# An antibody Fv against a redoxin domain

A loop phenylalanine stood out in the site on this Bacillales redoxin domain-containing protein, its ring in contact with several residues of an antibody Fv. The site also took in a strand and helical surfaces that mixed leucines with charged side chains.

Target sequence: MKLKETMPEFKGATGWLNRKVRKDDLTNITIVHFWSVSCSLCKELLPKLYTIAKNYEIDLVAVHMPRQPDDEALATVKEAVRQFDIREAVFLDHNKYLTDIYNPRFVPAYYIFDKQQQLRHMQVAGSMRLIENKIQYLLRESK

Starting Fv: VH: QVQLVQSGAEVKKPGASVKVSCKAFGYTFADSSIHWVRQAPGQGLEWVGWIDPENGATNYAQKFQGRVTMTRDTSISTAYMELSRLRSDDTAVYYCARLNLFLASLDIWGQGTMVTVSS VL: DIQMTQSPSSVSASVGDRVTIACRASESVYYLLNWYQQRPGKAPQLLIYAASKLQSGVPSRFSGSGSGTDFTLTINSLQPEDFATYYCQQDYSTELTFGGGTKLEIK

This is the structural model for those sequences.
């Protein structure tokens, strides 16, 4: 994806955990974030992401992107969702529909959309402070 | 082609300040943070800090807090690093580099700016 | 601060040799470990990102491995252009830190 592109529709999921969402359900600044059950860094960074989401009232969508065949086991993914305390909608992308559109180089990857659902920032891993600074900027811009 | 081009070498006396520029070509300047890294003669690489060109946010290494200021001018795609109260151990080549946020790595580096601090 | 320790600090080798360079982080950086090559008088260039992924244009004789605290860079068949200094760097913490460097010299 390129900056300023419109958020893709949430189509082609192999399933959903916690709940299903549509683009029209997302009215705030939204982070679509990619993770895998085999990704320990994804687990480490989730609490920091949730702190940001709570502090700034942003919407989250988790996209589960398998990195190896064993990552596709539904029972394993469900257990990881429980252990990581993932509470937002989880799009299971085991056919790589969103993965092919977003094209993250590795996980965790974060895609920040403004309230008009235009892509404003994308990064893999890295500083959560940079994500927070981008959100603060977008909130000021929307004023 | 993507590149970062830095200002020329500088010779300064102790106590002075230096301001190094870094001009971006071939990509959208606001899309990636600019990092500054220095290298004293015969020594390794030392991170100084970064600036986000879109909004001007900065993050400095603790060692440089209070002595370094990073700014940018988006109209000319240029980042700046100013280091004040120079001492002889600030003698180094100063590099700017782009952090590629998709790679979490410094993928494009400027040619370096030699700053010499001597009395 | 996460300290990055490289070993050896220098190594002498011949064209065609296999060389391995080690990097150790003082705490886990997961896979957020990059490798850079610096030829004499030149700026550093990215070789490997995310511990093991080759940057575009980097020859396949370079490989990286490891995660957590222990990482290696391997050059499988040294070429004349590979005689340079190599740096590891972590991007997990808010302050980026580099290893001390490993100078690879022609024997």
């Amino acid at each position: 994806m390129k900056l300023k592109e419109t958020m893709p529709e949430f189509k082609g999921a192999t399933g959903w955990l916690n709940r299903k969402v549509r683009k029209d359900d997302l009215t705030n600044i939204t982070i679509v974030h990619f993770w895998s059950v085999s990704c320990s860094l994804c687990k480490e960074l989730l609490p920091k992401l949730y702190t940001i989401a709570k502090n700034y009232e942003i919407d989250l969508v988790a996209v589960h992107m398998p990195r190896q065949p064993d990552d596709e086991a539904l029972a394993t993914v469900k257990e990881a969702v429980r252990q990581f305390d993932i509470r937002e909608a989880v799009f299971l992308d085991h056919n790589k529909y969103l993965t092919d559109i977003y094209n993250p180089r590795f996980v965790p990857a974060y895609y920040i959309f403004d309230k008009q659902q235009q892509l404003r920032h994308m990064q893999v891993a890295g500083s959560m402070r940079l994500i927070e600074n981008k959100i603060q900027y977008l909130l000021r811009e929307s004023k | 082609q993507v590149q970062l081009v830095q200002s020329g070498a500088e010779v300064k006396k102790p106590g002075a300040s230096v301001k190094v520029s870094c001009k971006a070509f071939g990509y959208t300047f606001a899309d990636s943070s600019i990092h500054w890294v220095r290298q004293a003669p015969g020594q390794g690489l030392e991170w100084v800090g970064w600036i986000d060109p879109e909004n001007g946010a900065t993050n400095y290494a603790q060692k440089f807090q209070g002595r370094v200021t990073m700014t940018r001018d988006t109209s000319i795609s240029t980042a700046y690093m100013e280091l004040s109260r120079l001492r002889s151990d600030d003698t180094a080549v100063y590099y700017c580099a782009r952090l590629n946020l998709f790679l979490a790595s410094l993928d494009i580096w400027g040619q370096g700016t030699m700053v010499t601090v001597s009395s | 601060d996460i300290q990055m320790t490289q070993s050896p600090s220098s190594v002498s080798a011949s064209v065609g040799d296999r060389v391995t360079i080690a990097c150790r982080a003082s705490e886990s950086v997961y896979y957020l470990l990059n490798w850079y090559q610096q030829r004499p008088g030149k700026a550093p260039q990215l070789l490997i990102y995310a511990a093991s992924k080759l940057q575009s244009g980097v020859p396949s004789r370079f490989s990286g491995s490891g995660s957590g605290t222990d990482f290696t860079l391997t050059i499988n068949s040294l070429q004349p252009e590979d005689f340079a200094t190599y740096y590891c760097q972590q991007d997990y913490s808010t302050e980026l830190t580099f290893g001390g460097g490993t100078k690879l010299e022609i024997k």

All structures and binding effects described here were computed rather than measured. Binder residues are marked VH or VL, and unmarked residues belong to the target. Numbering is sequential along each chain and follows no antibody scheme. Each trial mutated the best design so far, called the reference, and was compared with it.

## CDR-H2 and the Leu130 helix

The first trial made VH A57L, at an alanine that only grazed Asn133. Carrying it, the binder was predicted to bind far worse than the reference. No reliable pose emerged, so contacts could not explain the loss, though leucine may have lacked room.

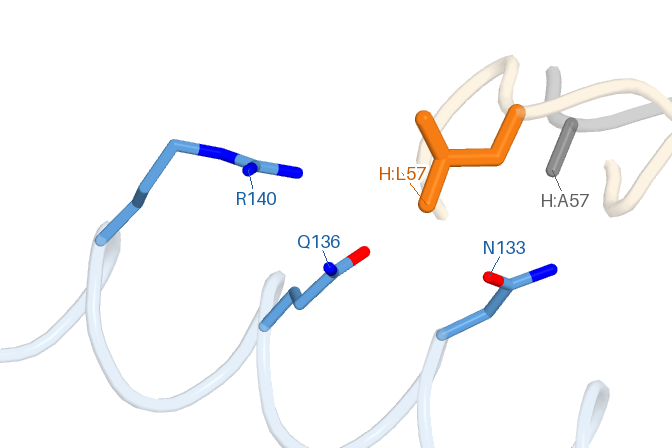
VH A57L, with the old side chain gray, the new one orange, and target Asn133, Gln136 and Arg140 blue. The close-ups each come from a single predicted structure, whose polar contacts are dashed; a bond that most other predictions lack is treated as absent in the text.

VH W50Y replaced a tryptophan resting on Leu130. Predicted affinity turned out about the same, and the reference stood. Tyrosine also lay against Leu130, suggesting that either aromatic face could cover it.

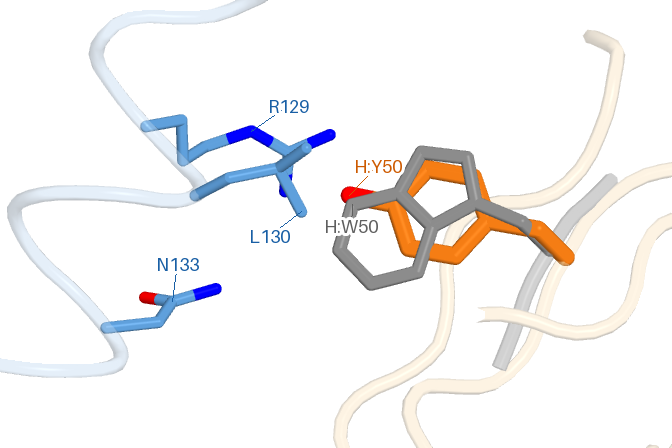
VH W50Y with target Arg129, Leu130 and Asn133.

## CDR-L1 and the other loops around the site

The next trial combined VH L101I with VL Y31K/D91E. VH Leu101 had touched Gln123 and shared a backbone hydrogen bond with Val124. VL Tyr31 had lain against Leu41 and Phe106 while hydrogen-bonding to the Val107 backbone, and VL Asp91 had brushed Gly126. The variant's predicted grip was far looser. It had no dependable pose, and no single mutation could be blamed.

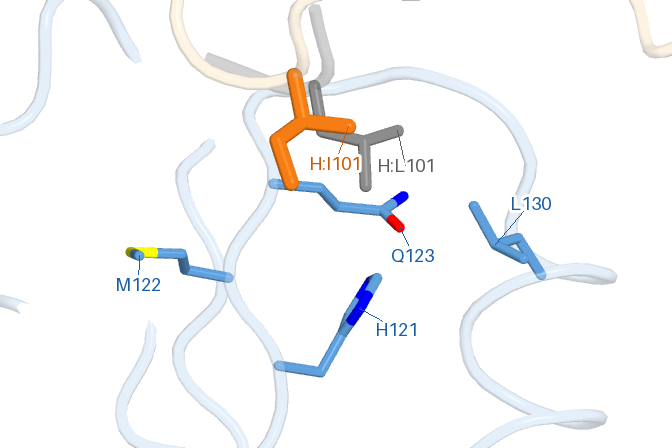
VH L101I, laid onto the reference pose, with target Met122, Gln123 and Leu130.

VL Y31R changed only the tyrosine beside Leu41, Phe106 and Val107. With arginine there, the binder was expected to bind far worse. It could not be placed with confidence, and a flexible, charged side chain probably suited this hydrophobic patch poorly.

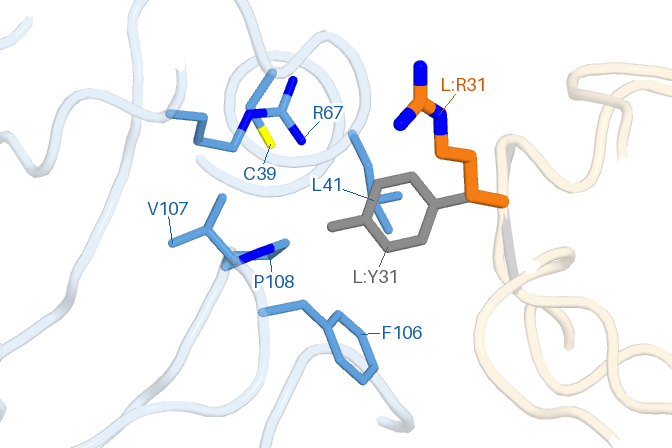
VL Y31R, laid onto the reference pose, with target Leu41, Phe106 and Val107.

VH E54Y came with VL K53F/D91Q. VH Glu54 had formed a salt bridge with Lys134 and touched Tyr137, while VL Lys53 and VL Asp91 had skimmed Phe106 and Gly126, respectively. Computed affinity was essentially unchanged, and the mutations were not kept. VH Tyr54 hydrogen-bonded to Arg120 and lay against Lys134 and Tyr137, perhaps offsetting the lost salt bridge. Neither new VL residue made lasting contact.

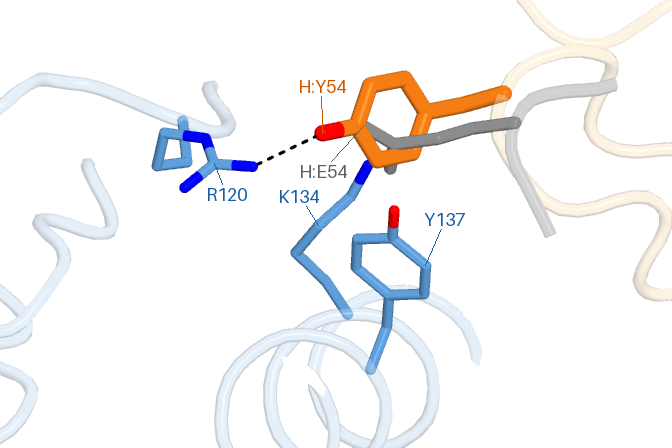
VH E54Y with target Arg120, Lys134 and Tyr137.

VL Y31H put a different ring in place of the tyrosine on Leu41 and Phe106. The modelled grip was far looser than before, and the pose uncertain. Aromaticity alone seemed insufficient, histidine being smaller and more polar.

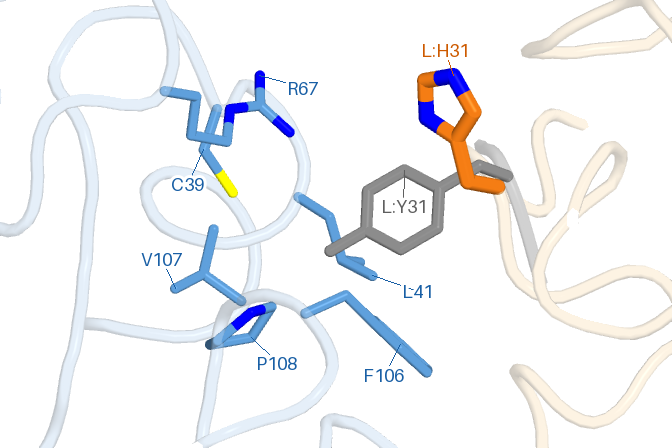
VL Y31H, laid onto the reference pose, with target Leu41, Phe106 and Val107.

VL Y30M replaced the neighboring tyrosine, which touched Ser40, Leu41 and Glu44 and hydrogen-bonded to that glutamate. Carrying methionine, the binder was predicted to bind far worse. No trustworthy pose was found, but losing both ring and hydroxyl was a plausible cause.

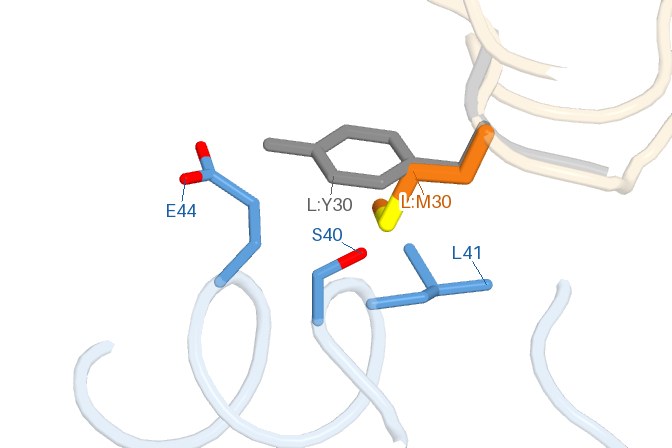
VL Y30M, laid onto the reference pose, with target Ser40, Leu41 and Glu44.

VH E54I with VL Y30F/Y31M altered a salt-bridge partner of Lys134 and both CDR-L1 tyrosines on Leu41. Predicted affinity turned out far lower. The pose was unresolved, and the effects of the three mutations could not be separated.

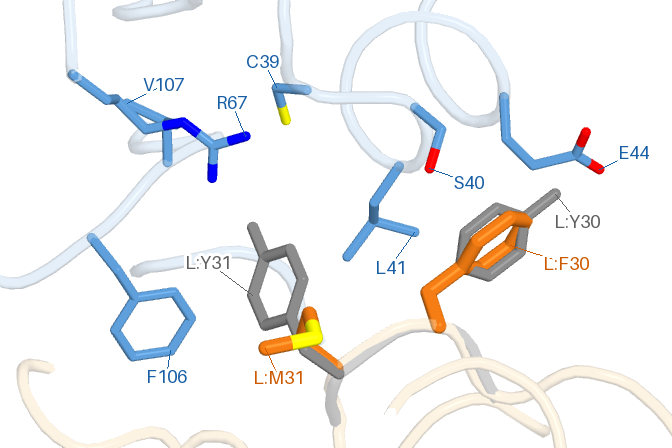
VL Y30F/Y31M, laid onto the reference pose, with target Leu41, Glu44 and Phe106.

VL Y30K again exchanged the tyrosine on Ser40, Leu41 and Glu44. The variant's computed grip was looser than that of the reference, still the starting Fv. Lysine kept the Leu41 contact and formed a salt bridge with Glu44 but lost Ser40. Pairing with the glutamate may explain why it cost less than methionine, although it did not make up for the ring.

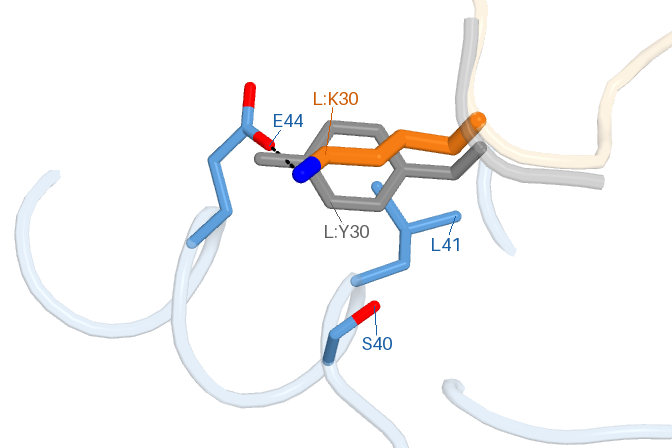
VL Y30K with target Ser40, Leu41 and Glu44.

VL Y31W replaced the tyrosine that spanned Leu41 and Phe106 and bonded to Val107. With tryptophan, the binder was predicted to bind better, and it became the reference. The indole gave up the hydrogen bond but reached Ala125 as well as Leu41 and Phe106. Elsewhere, VH Ala57 settled against Asn133, VL Lys53 met Phe106, and VL Tyr49 hydrogen-bonded to Arg105. Given the arginine and histidine results, a broad hydrophobic ring seemed to matter most here.

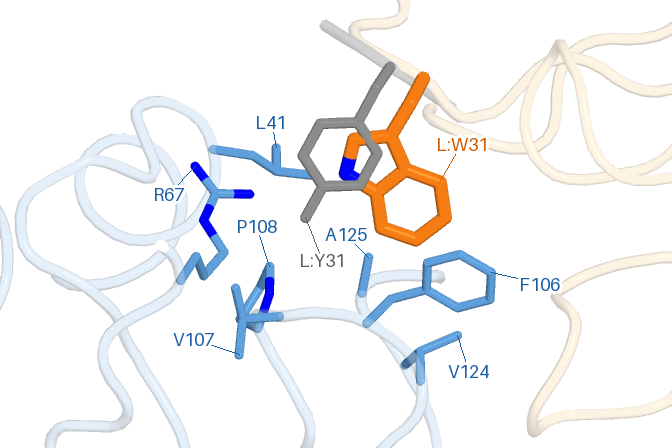
VL Y31W with target Leu41, Phe106, Val107 and Ala125.

## The loop around Ser127

VL T94E changed a CDR-L3 threonine that had no persistent contact with the target. Predicted affinity turned out far higher, and the mutation was carried forward. The glutamate lay against Ser127 and Arg129 and hydrogen-bonded to Ser127 and the backbone of Met128 and Arg129, while VL Tyr92 gained contact with Glu44. The carboxylate probably capped the start of the helix, where backbone amides lack partners and negative charge is favored.

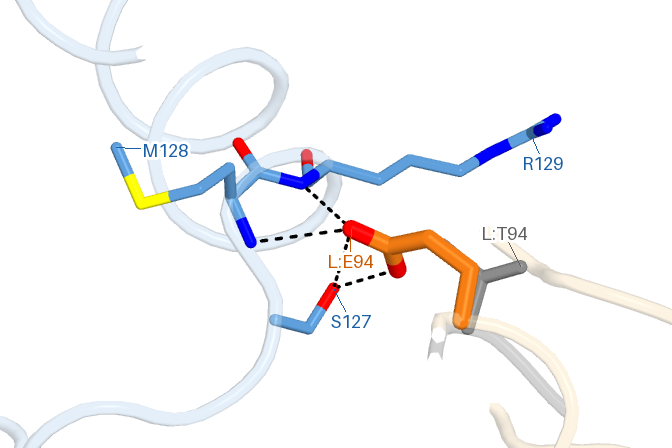
VL T94E with target Ser127, Met128 and Arg129.

VH A104Y replaced a CDR-H3 alanine in glancing contact with Val124. The modelled grip was far looser than before. Tyrosine touched Gly126 and Ser127 and bonded to the Ser127 backbone, and VH Asn59 gained a hydrogen bond to Arg129. However, VL Trp31 lost a contact it had by then made with Val124. Crowding was possible, but the contacts did not explain so large a loss.

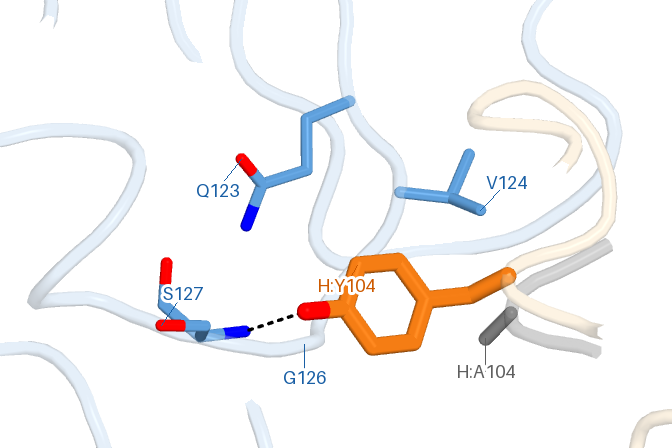
VH A104Y with target Val124, Gly126 and Ser127.

## The Lys134 face and the Met122 strand

VH N55Y exchanged an asparagine lying on Tyr137. Carrying it, the binder was expected to bind worse than the reference. Tyrosine kept Tyr137 and added Asn133, so the contacts offered no clear reason for the decline.

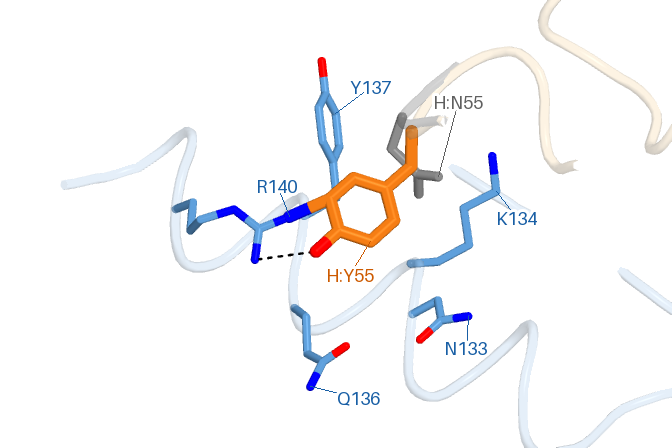
VH N55Y with target Asn133, Lys134 and Tyr137.

VH F102Q was combined with VL K53N/D91N. VH Phe102 had rested on Met122 and VL Lys53 on Phe106, while VL Asp91 had brushed Gly126. Computed affinity turned out higher, and all three mutations entered the reference. VH Gln102 stayed against Met122 and added a hydrogen bond to its backbone, while both asparagines kept their predecessors' contacts. The new bond may have helped, but no variant isolated it.

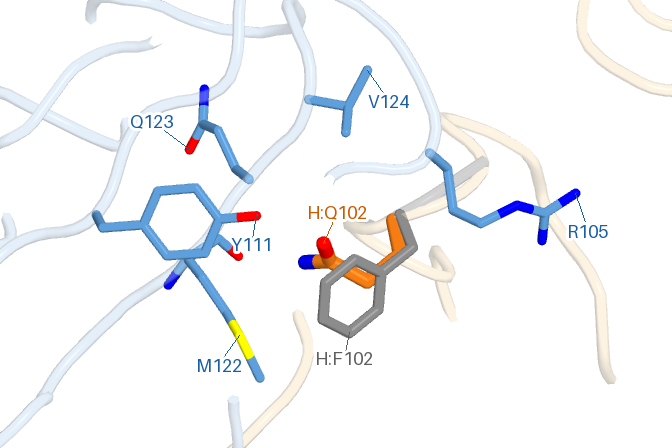
VH F102Q with target Tyr111, Met122 and Gln123.

VH D52N altered an aspartate that touched Leu130 and formed a salt bridge with Lys134. The variant's predicted grip was looser, and the reference stood. Asparagine kept Leu130 but lost the bridge. The reference's salt bridge from VH Glu54 to Arg120 and backbone hydrogen bond from VH Thr58 to Arg129 also disappeared, although VH Leu101 gained Leu130. The charge probably helped to position CDR-H2 on this basic surface.

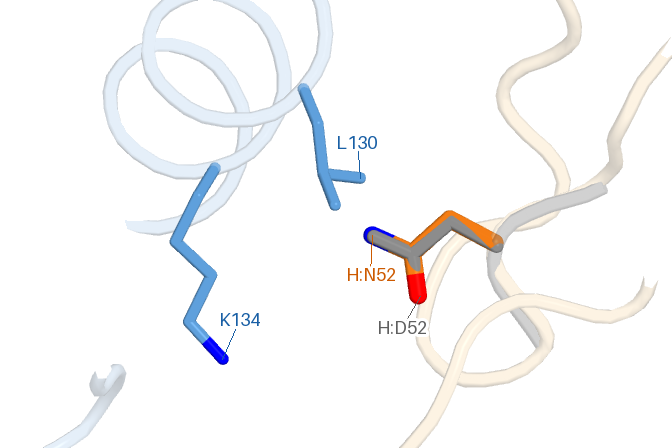
VH D52N with target Leu130 and Lys134.

## The whole interface

The best design carried VH F102Q and VL Y31W/K53N/D91N/T94E. It was predicted to bind far better than the starting Fv, with a confidently modelled interface.

Final Fv: VH: QVQLVQSGAEVKKPGASVKVSCKAFGYTFADSSIHWVRQAPGQGLEWVGWIDPENGATNYAQKFQGRVTMTRDTSISTAYMELSRLRSDDTAVYYCARLNLQLASLDIWGQGTMVTVSS VL: DIQMTQSPSSVSASVGDRVTIACRASESVYWLLNWYQQRPGKAPQLLIYAASNLQSGVPSRFSGSGSGTDFTLTINSLQPEDFATYYCQQNYSEELTFGGGTKLEIK

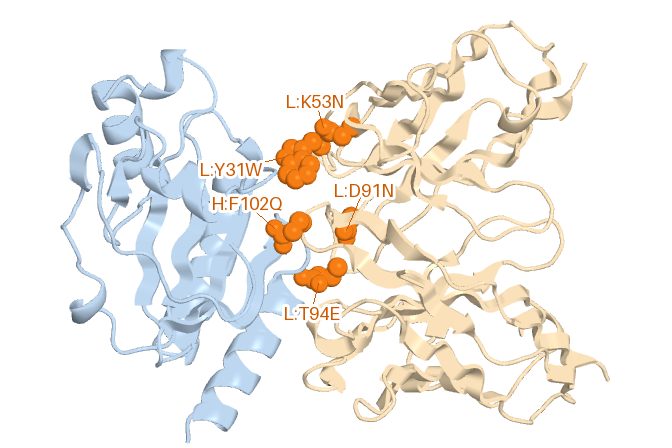
The final complex, with the target pale blue, the binder pale orange, and side chains that differ from the start as orange spheres.

The predictions favored aromatic cover for Leu41 and Phe106, with tyrosine at VL 30 and tryptophan at VL 31. They also favored acidic side chains at two sites: glutamate at VL 94, facing the backbone of Met128 and Arg129, and aspartate at VH 52, which joined VH Glu54 in pairing with Lys134. Along the strand, VH Leu101 and VH Gln102 hydrogen-bonded to the target backbone, though the glutamine was assessed only together with asparagines at VL 53 and 91. Either tryptophan or tyrosine at VH 50 served for Leu130.

The predictions argued against flexible or basic replacements for the CDR-L1 rings, against neutralizing VH Asp52, and against added bulk at VH 55, 57 and 104, even where a larger side chain touched more of the target.